# Side-chain replacements in a minibinder against a STAS/SEC14 domain-containing protein

The target is a STAS/SEC14 domain-containing protein from Myxococcaceae.

Target sequence: MGNVWTLGPHKVWFEEPDTVWLATDGVYDMKLLQEMRVLVLELKKTHPVLHHIVDARKGSGMSPDVRKLMGEHPDTLPFDSSVMYGSSFAMRTMVNMMSRAQELLGRKATIKFTMVATEEEARSWTAEQREAARAAKVS

Starting binder sequence: SDEELDAMISKAISEWMKLMTRFLKKARANGGDPEVADKYLDILNDPNLKQEKKNLISDLQFLQAIVTNIKKLDKKLDKKIAKLKAAKQ

A model of the two together, with the target as the first chain:
């Protein structure tokens, strides 16, 4: 268990060996994004593979400027996988379907992000991404 | 108002469901993976999607963006279908 950073109302911590946690409380604004980017880029220097788990149970979504920036530059936070839990059923369903729509267009989808209901599901999905990344490195 | 916001959220969810259903059926009919399409068509019939209540303004902005994105994907699908039909000439 590493240090816990308080970033405004939010909490961020690093869980060995490769996971950055964010517990949102309120709006994910540009200040949080800038602070997260500093942290993630620093961690990437010693951890080339990073996975992200977001506890969104107290979250209020992204501010419009953050949503626009992340949409235009998805590499702003260079996580190898990201998963969010604590969002509504409808939101999870919509986000997950949009991710899969690319597969129906015949494109090879890189499922880098998903939403799940619980922390247990988030940890399981992240473990799958960790295993997939390890297998790709071997081949 | 809160009532206007709820109506906008409900409208956005309904529009997205309609567009997503159209996209999935079109993709399935034109060589898309039927297992993927049928799975999500079944989920779109889940009444919980229509009963989701709006709590946050950021959710509306996200819903509006996702409607825009499915419209873009639908356009890309139409282009792909046109290319497939031209290749059969």

All structures and outcomes described here are computational predictions, not laboratory measurements.

## I43M and S58R

The starting design is the first template, the best design so far against which a variant is compared. Its Ile43, in helix 2, rests against target Met97, while Ser58, in a loop, grazes target Ser60. With I43M and S58R, predicted affinity is essentially unchanged, and the template stays. Met43 contacts target Thr93 instead, and Arg58 finds no lasting partner. Binder Phe62 and Ile66 lose contact with target Arg67 and Met98, respectively, so the packing seems to shift without net benefit.

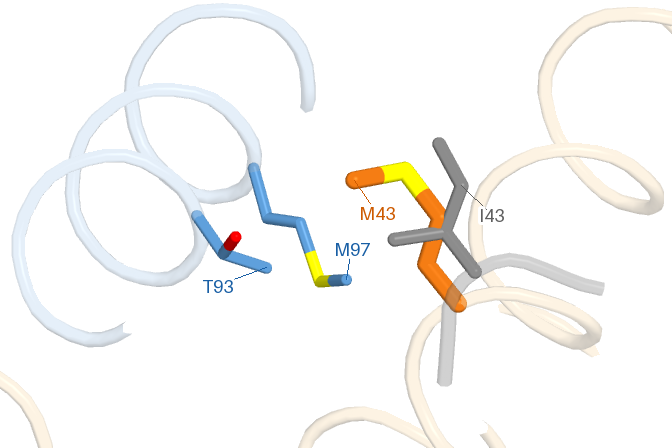
I43M beside target Thr93 and Met97, with the old side chain in gray, the new one in orange and target residues in blue. Here and below, any dashes link polar atoms that lie close in one sampled model; a bond that most other predictions lack is treated as absent in the text.

## V36I and A65E

Binder Val36, in helix 2, lies against target Leu104, whereas Ala65, in helix 4, makes no consistent contact. Replacing them with isoleucine and glutamate gives a predicted gain, and this variant becomes the template. Ile36 keeps the Leu104 contact, and Glu65 forms a salt bridge with target Arg67. The new charge pair is the likelier explanation, although neither replacement is tested alone.

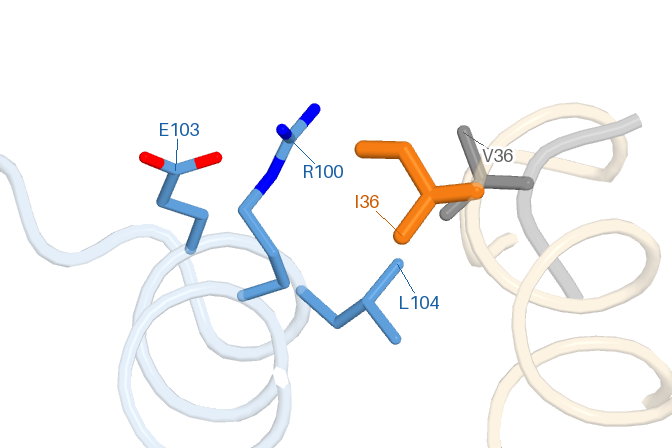
V36I with target Arg100, Glu103 and Leu104.

## E52L, I66E and L77I

In helix 3 of the template, Glu52 touches target Phe89 and hydrogen-bonds to the backbone of Phe89 and Ala90. In helix 4, Ile66 meets target Met94 and Met98, and Leu77 meets target Leu105. When all three are replaced, predicted affinity decreases sharply, and the variant is set aside.

Leu52 cannot make the side-chain hydrogen bonds, and Glu66 leaves the methionines to pair with target Arg67, which loses its salt bridge to binder Asp59. Ile77 still reaches Leu105. Both the missing hydrogen bonds and the charge at a hydrophobic position plausibly contribute.

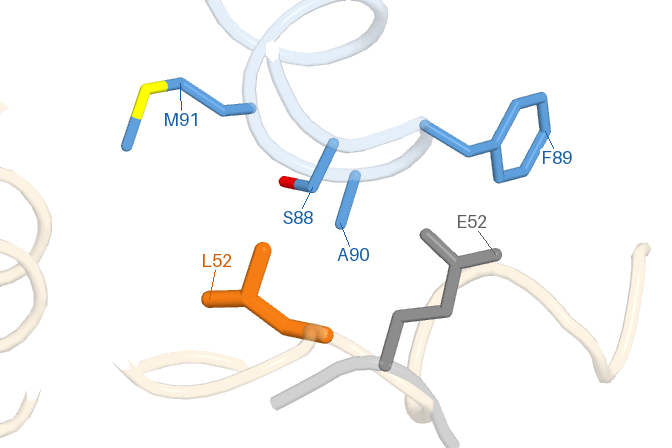
E52L with target Ser88, Phe89, Ala90 and Met91.

## F62N

This single replacement removes an aromatic ring in binder helix 4 that lies against target Arg67 and Met91. It is predicted to weaken binding greatly, so Phe62 is retained. Asn62 touches Arg67 and hydrogen-bonds to it, but no longer reaches Met91, and the salt bridge from binder Asp59 to Arg67 disappears. A small amide apparently cannot make up for the nonpolar surface that the ring covers.

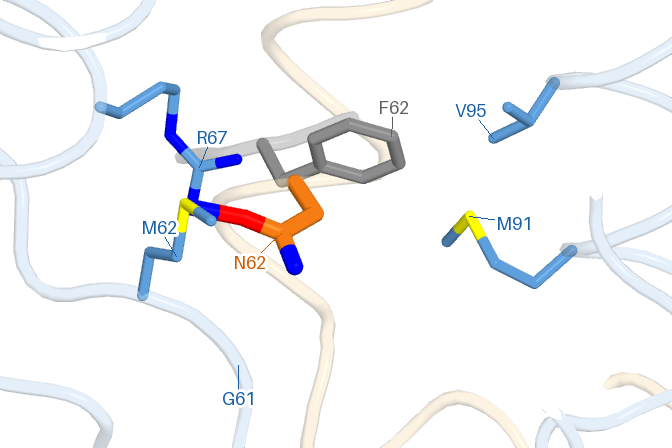
F62N among target residues including Arg67, Met91 and Val95.

## Y40F and L73R

Tyr40, in binder helix 2, contacts target Met97 and Arg100, and Leu73, in helix 4, contacts target Gln102 and Leu105. The variant carrying Y40F and L73R is far inferior by the score and is dropped. It cannot be placed reliably on the target, so its contacts are unknown. A charge beside Leu105 could be costly, as could the missing tyrosine hydroxyl, and the two effects cannot be separated.

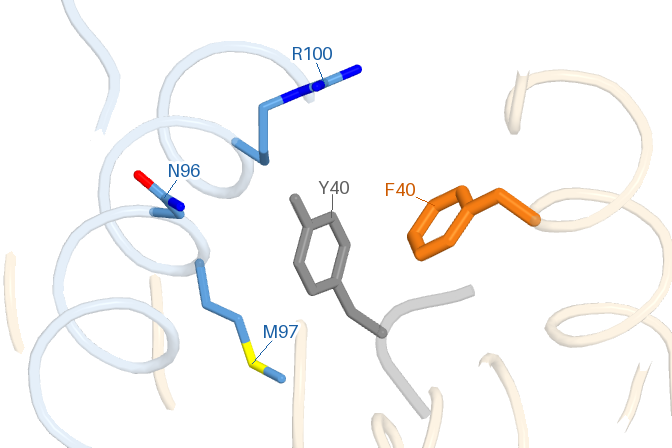
Y40F, with the variant laid onto the template's pose, near target Asn96, Met97 and Arg100.

## N48D, Q61E and I66M

Binder Asn48, in helix 3, only brushes target Phe89. In helix 4, Gln61 sits against target Pro64, and Ile66 against target Met94 and Met98. The three replacements leave the modelled interface about as good as before, and the template is unchanged. Asp48 has no stable contact and Glu61 only marginal ones, while Met66 holds both methionines. Position 66 thus seems to accept another hydrophobic side chain of similar size.

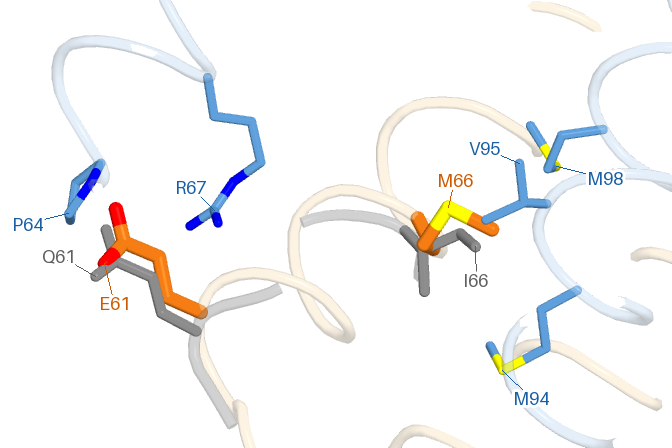
I66M and Q61E with target Pro64, Arg67, Met94, Val95 and Met98.

## F23T, L44W and D59Q

Phe23, in binder helix 1, covers target Ala101, Leu104 and Leu105. Leu44, in helix 2, touches target Met97, and the loop residue Asp59 pairs with target Arg67. A large predicted loss follows their joint replacement, which is not adopted. No dependable binding geometry emerges. Lost aromatic packing, crowding by tryptophan and removal of a salt bridge are all possible causes.

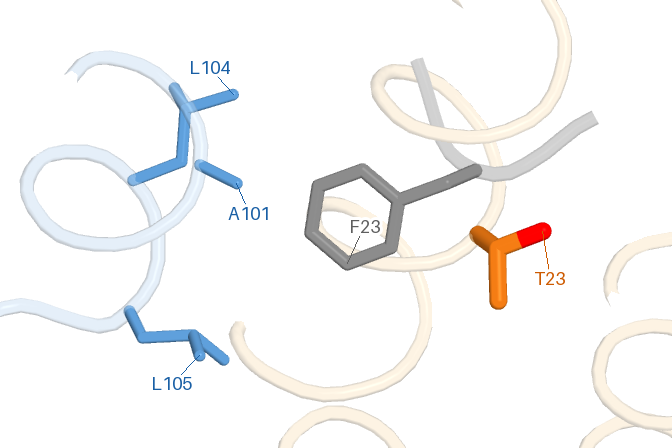
F23T with target Ala101, Leu104 and Leu105.

## K53I

Lys53, in binder helix 3, has no persistent contact with the target. With isoleucine in its place, predicted affinity increases substantially, and the variant becomes the template. Ile53 settles against target Ala90 and Met94. Nearby, binder Leu56 gains contact with target Ser88 and binder Ile57 with Ala90, while binder Leu49 releases target Phe89, Ala90 and Thr93.

The branched hydrocarbon probably suits this nonpolar patch better than a lysine, whose charge favors water. A position that makes no contact may therefore still be within reach of useful target surface.

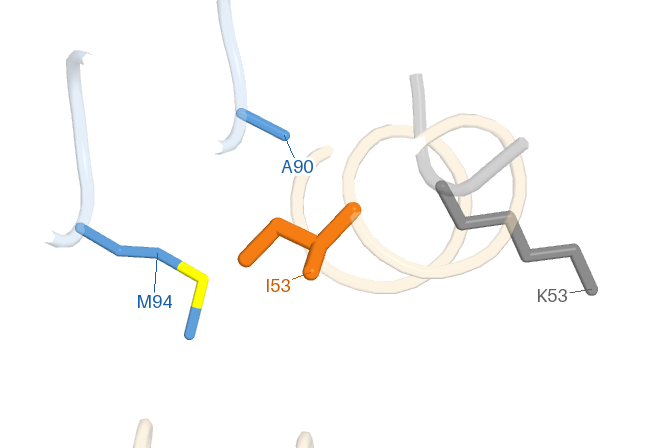
K53I with target Ala90 and Met94.

## W16V and Q61Y

Trp16, in binder helix 1, spans target Met94 and Met97, and binder Gln61 touches target Pro64. With valine and tyrosine at these positions, the modelled interface deteriorates markedly, and neither is kept. Tyr61 preserves the proline contact, but Val16 scarcely reaches Met94, and binder Ile43 and Leu73 also lose their packing. The likeliest cause is that valine is too small to fill the space of the indole ring, although a contribution from Tyr61 is not excluded.

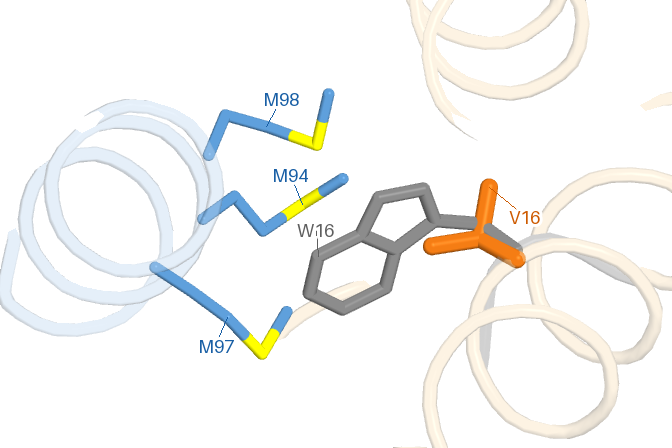
W16V with target Met94, Met97 and Met98.

## M20F, F23V and L73M

In the template, Met20 of helix 1 contacts target Met97, Phe23 contacts target Ala101 and Leu105, and Leu73 contacts target Gln102 and Leu105. Replacing all three is predicted to weaken binding severely, so the template stands. The variant's position on the target is too uncertain to assign contacts. Since all the new residues are hydrophobic, size and shape probably matter here as well as nonpolar character.

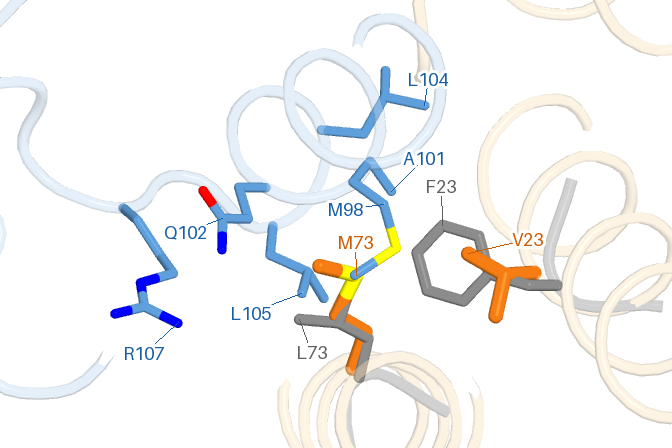
L73M and F23V among target residues including Ala101, Gln102, Leu104 and Leu105.

## E52T, L56E and I66M

In the current template, Glu52 only skims target Phe89 and Ala90. Leu56, one turn along helix 3, lies against target Ser88 and Ala90, and Ile66 against target Met94 and Met98. The triple variant is superior by the score, and all three replacements are carried forward.

Glu56 keeps the leucine's contacts and adds hydrogen bonds to the backbone of Phe89 and Ala90, while Thr52 and Met66 repeat their predecessors' contacts. Phe89 and Ala90 begin a target helix, where exposed backbone NH groups suit a carboxylate. Such helix capping is a plausible source of the gain, although no variant isolates it.

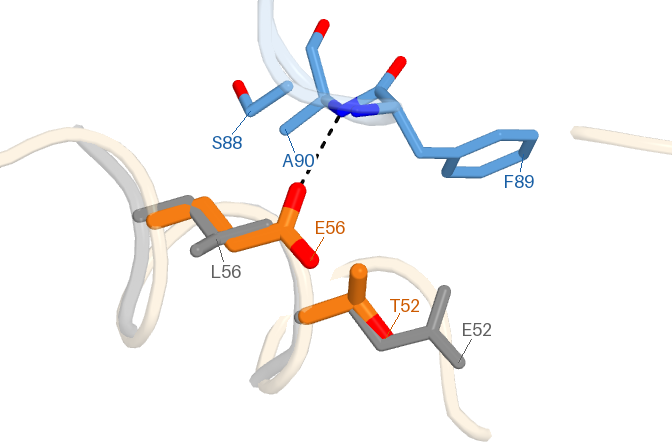
L56E and E52T with target Ser88, Phe89 and Ala90.

## W16F and K80Y

Binder Trp16 lies across target Met94 and Met97, while Lys80, in helix 4, touches target Leu105 and hydrogen-bonds to its backbone. W16F and K80Y together bring neither a clear predicted gain nor a loss, and are not adopted. Phe16 retains both methionine contacts, Tyr80 has no regular partner, and other contacts shift around target Met97, Met98 and Ala101. Set beside the valine variant, this suggests that a large aromatic ring suffices at position 16, and that the Lys80 hydrogen bond may be dispensable.

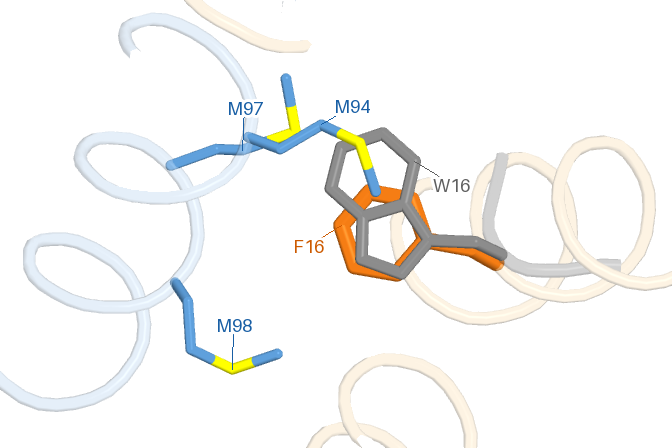
W16F with target Met94, Met97 and Met98.

## L24K and L63K

Lysines replace binder Leu24, in helix 1, which lightly touches target Leu104, and Leu63, in helix 4, which rests on target Met94. Predicted affinity decreases steeply, and both leucines stay. The prediction offers no trustworthy arrangement of the complex. Burying a charge against Met94 would be unfavorable, but Lys24 could also disturb the interface or the binder's own fold.

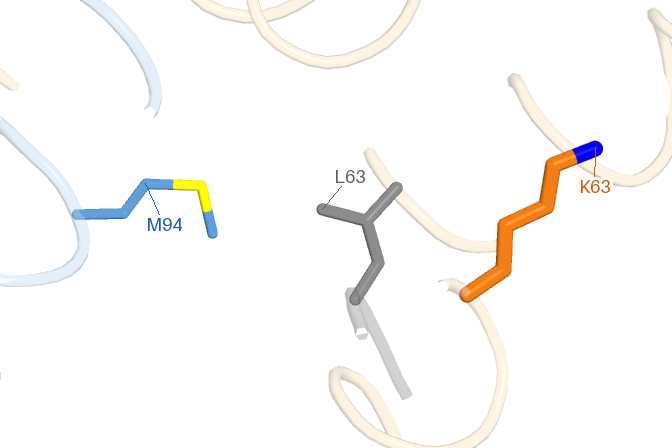
L63K, with the variant laid onto the template's pose, beside target Met94.

## I53R

Binder Ile53, which contacts target Ala90 and Met94, is changed to arginine alone. The result is far inferior by the score, and isoleucine is retained. Arg53 makes no sustained contact, and binder Glu56 loses its hydrogen bond to target Phe89. Arginine thus resembles the original lysine, supporting the inference that this patch favors a hydrophobic side chain over a long, positively charged one.

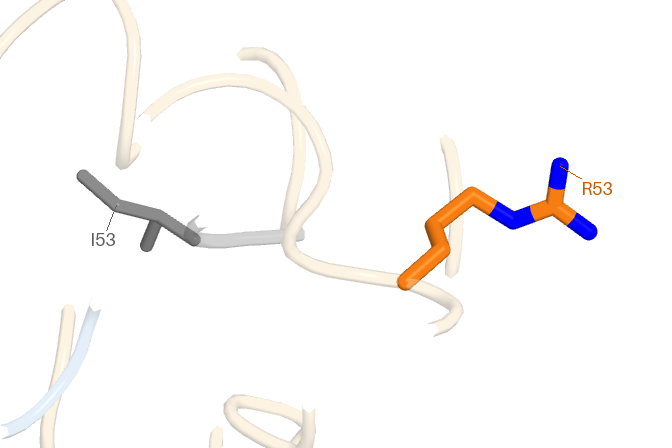
I53R, with the template binder laid onto the new pose and no target residue close enough to draw.

## G32S and L44Q

Gly32, in a binder loop, makes glancing contact with target Leu104, and binder Leu44 adjoins target Met97. Predicted binding holds roughly steady with serine and glutamine, and the template remains. Ser32 has no consistent contact, while Gln44 still meets Met97. The methylene groups of glutamine may provide enough packing, so position 44 appears to tolerate some polarity.

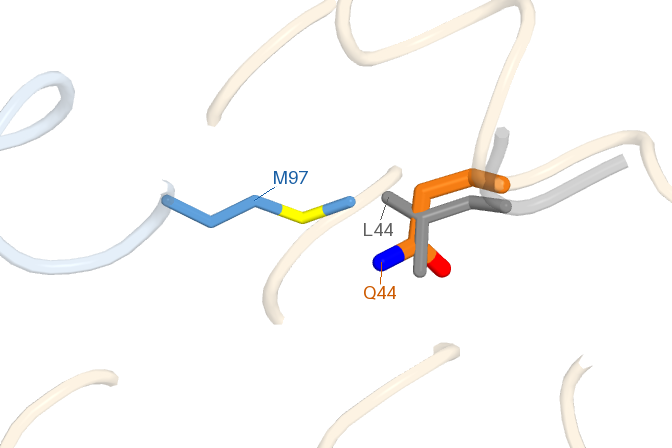
L44Q with target Met97.

## T52F, E56L and E65W

Binder Thr52 sits at the fringe of target Phe89 and Ala90, Glu56 hydrogen-bonds to their backbone, and Glu65 pairs with target Arg67. With hydrophobic residues at all three positions, the modelled interface deteriorates greatly, and the variant is discarded. Phe52 hardly reaches Ala90, Leu56 touches it without hydrogen bonding, and Trp65 lies against Arg67 with no charge to offer. The added nonpolar surface seems a poor exchange for these polar interactions, though each replacement's share is unknown.

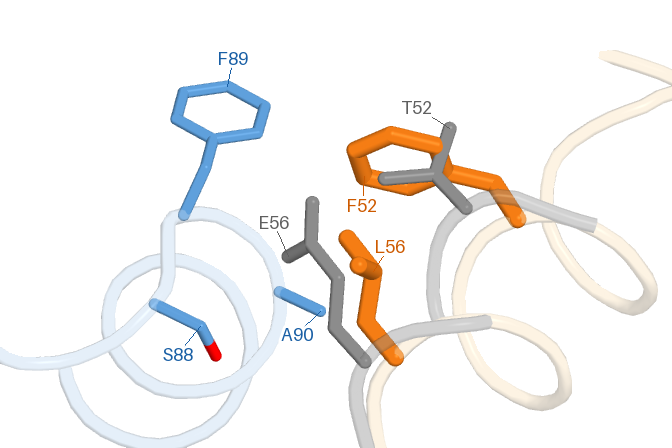
E56L and T52F with target Ser88, Phe89 and Ala90.

## K18S, R22K and K50H

Binder Lys18 and Arg22, in helix 1, and Lys50, in helix 3, have no stable target contacts. Replacing them leaves predicted affinity about level, and the template is kept. The new residues do not engage the target either, which probably explains the indifference.

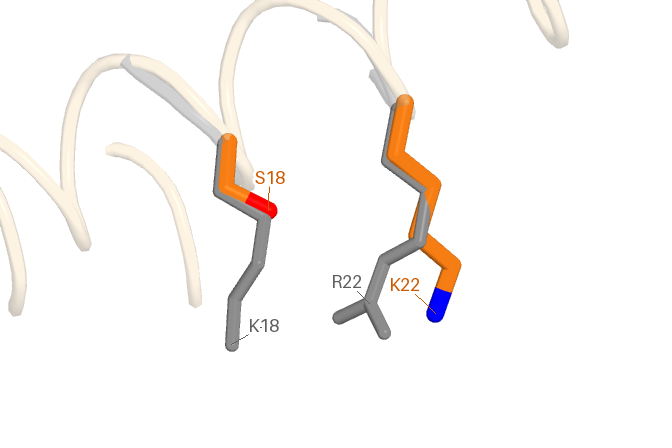
K18S and R22K, with no target residue close enough to draw.

## The design carrying V36I, E52T, K53I, L56E, A65E and I66M

The best design overall combines these six replacements. It is far superior to the starting design by the score, and its interface is predicted with confidence.

Final binder sequence: SDEELDAMISKAISEWMKLMTRFLKKARANGGDPEIADKYLDILNDPNLKQTIKNEISDLQFLQEMVTNIKKLDKKLDKKIAKLKAAKQ

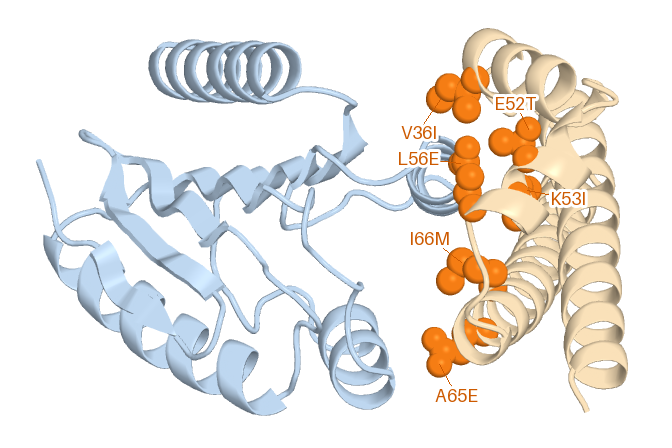
The whole final complex, with the target in pale blue, the binder in pale orange and side chains that differ from the start as orange spheres.

The predictions favor a binder that covers the hydrophobic face of the target helix running from Phe89 to Leu105. At its center, target Met94, Met97 and Met98 are best met by a large aromatic residue at binder position 16, supported by Met20, Tyr40, Leu63 and methionine or isoleucine at 66. Binder Phe23, Ile36 and Leu77 cover the end bearing target Leu104 and Leu105. The firmest evidence, from single replacements, favors isoleucine at binder position 53, against target Ala90 and Met94, and phenylalanine at 62, against target Arg67 and Met91.

Around this core, the predictions favor glutamate at binder position 56, facing the backbone of target Phe89 and Ala90, and at 65, facing target Arg67, although both are tested only alongside other replacements. They disfavor a positive charge at binder position 53 and a small polar residue at 62. Less directly, they argue against shrinking binder residues 16 or 23, introducing charges at 63, 66 or 73, and exchanging the two glutamates for hydrophobic side chains.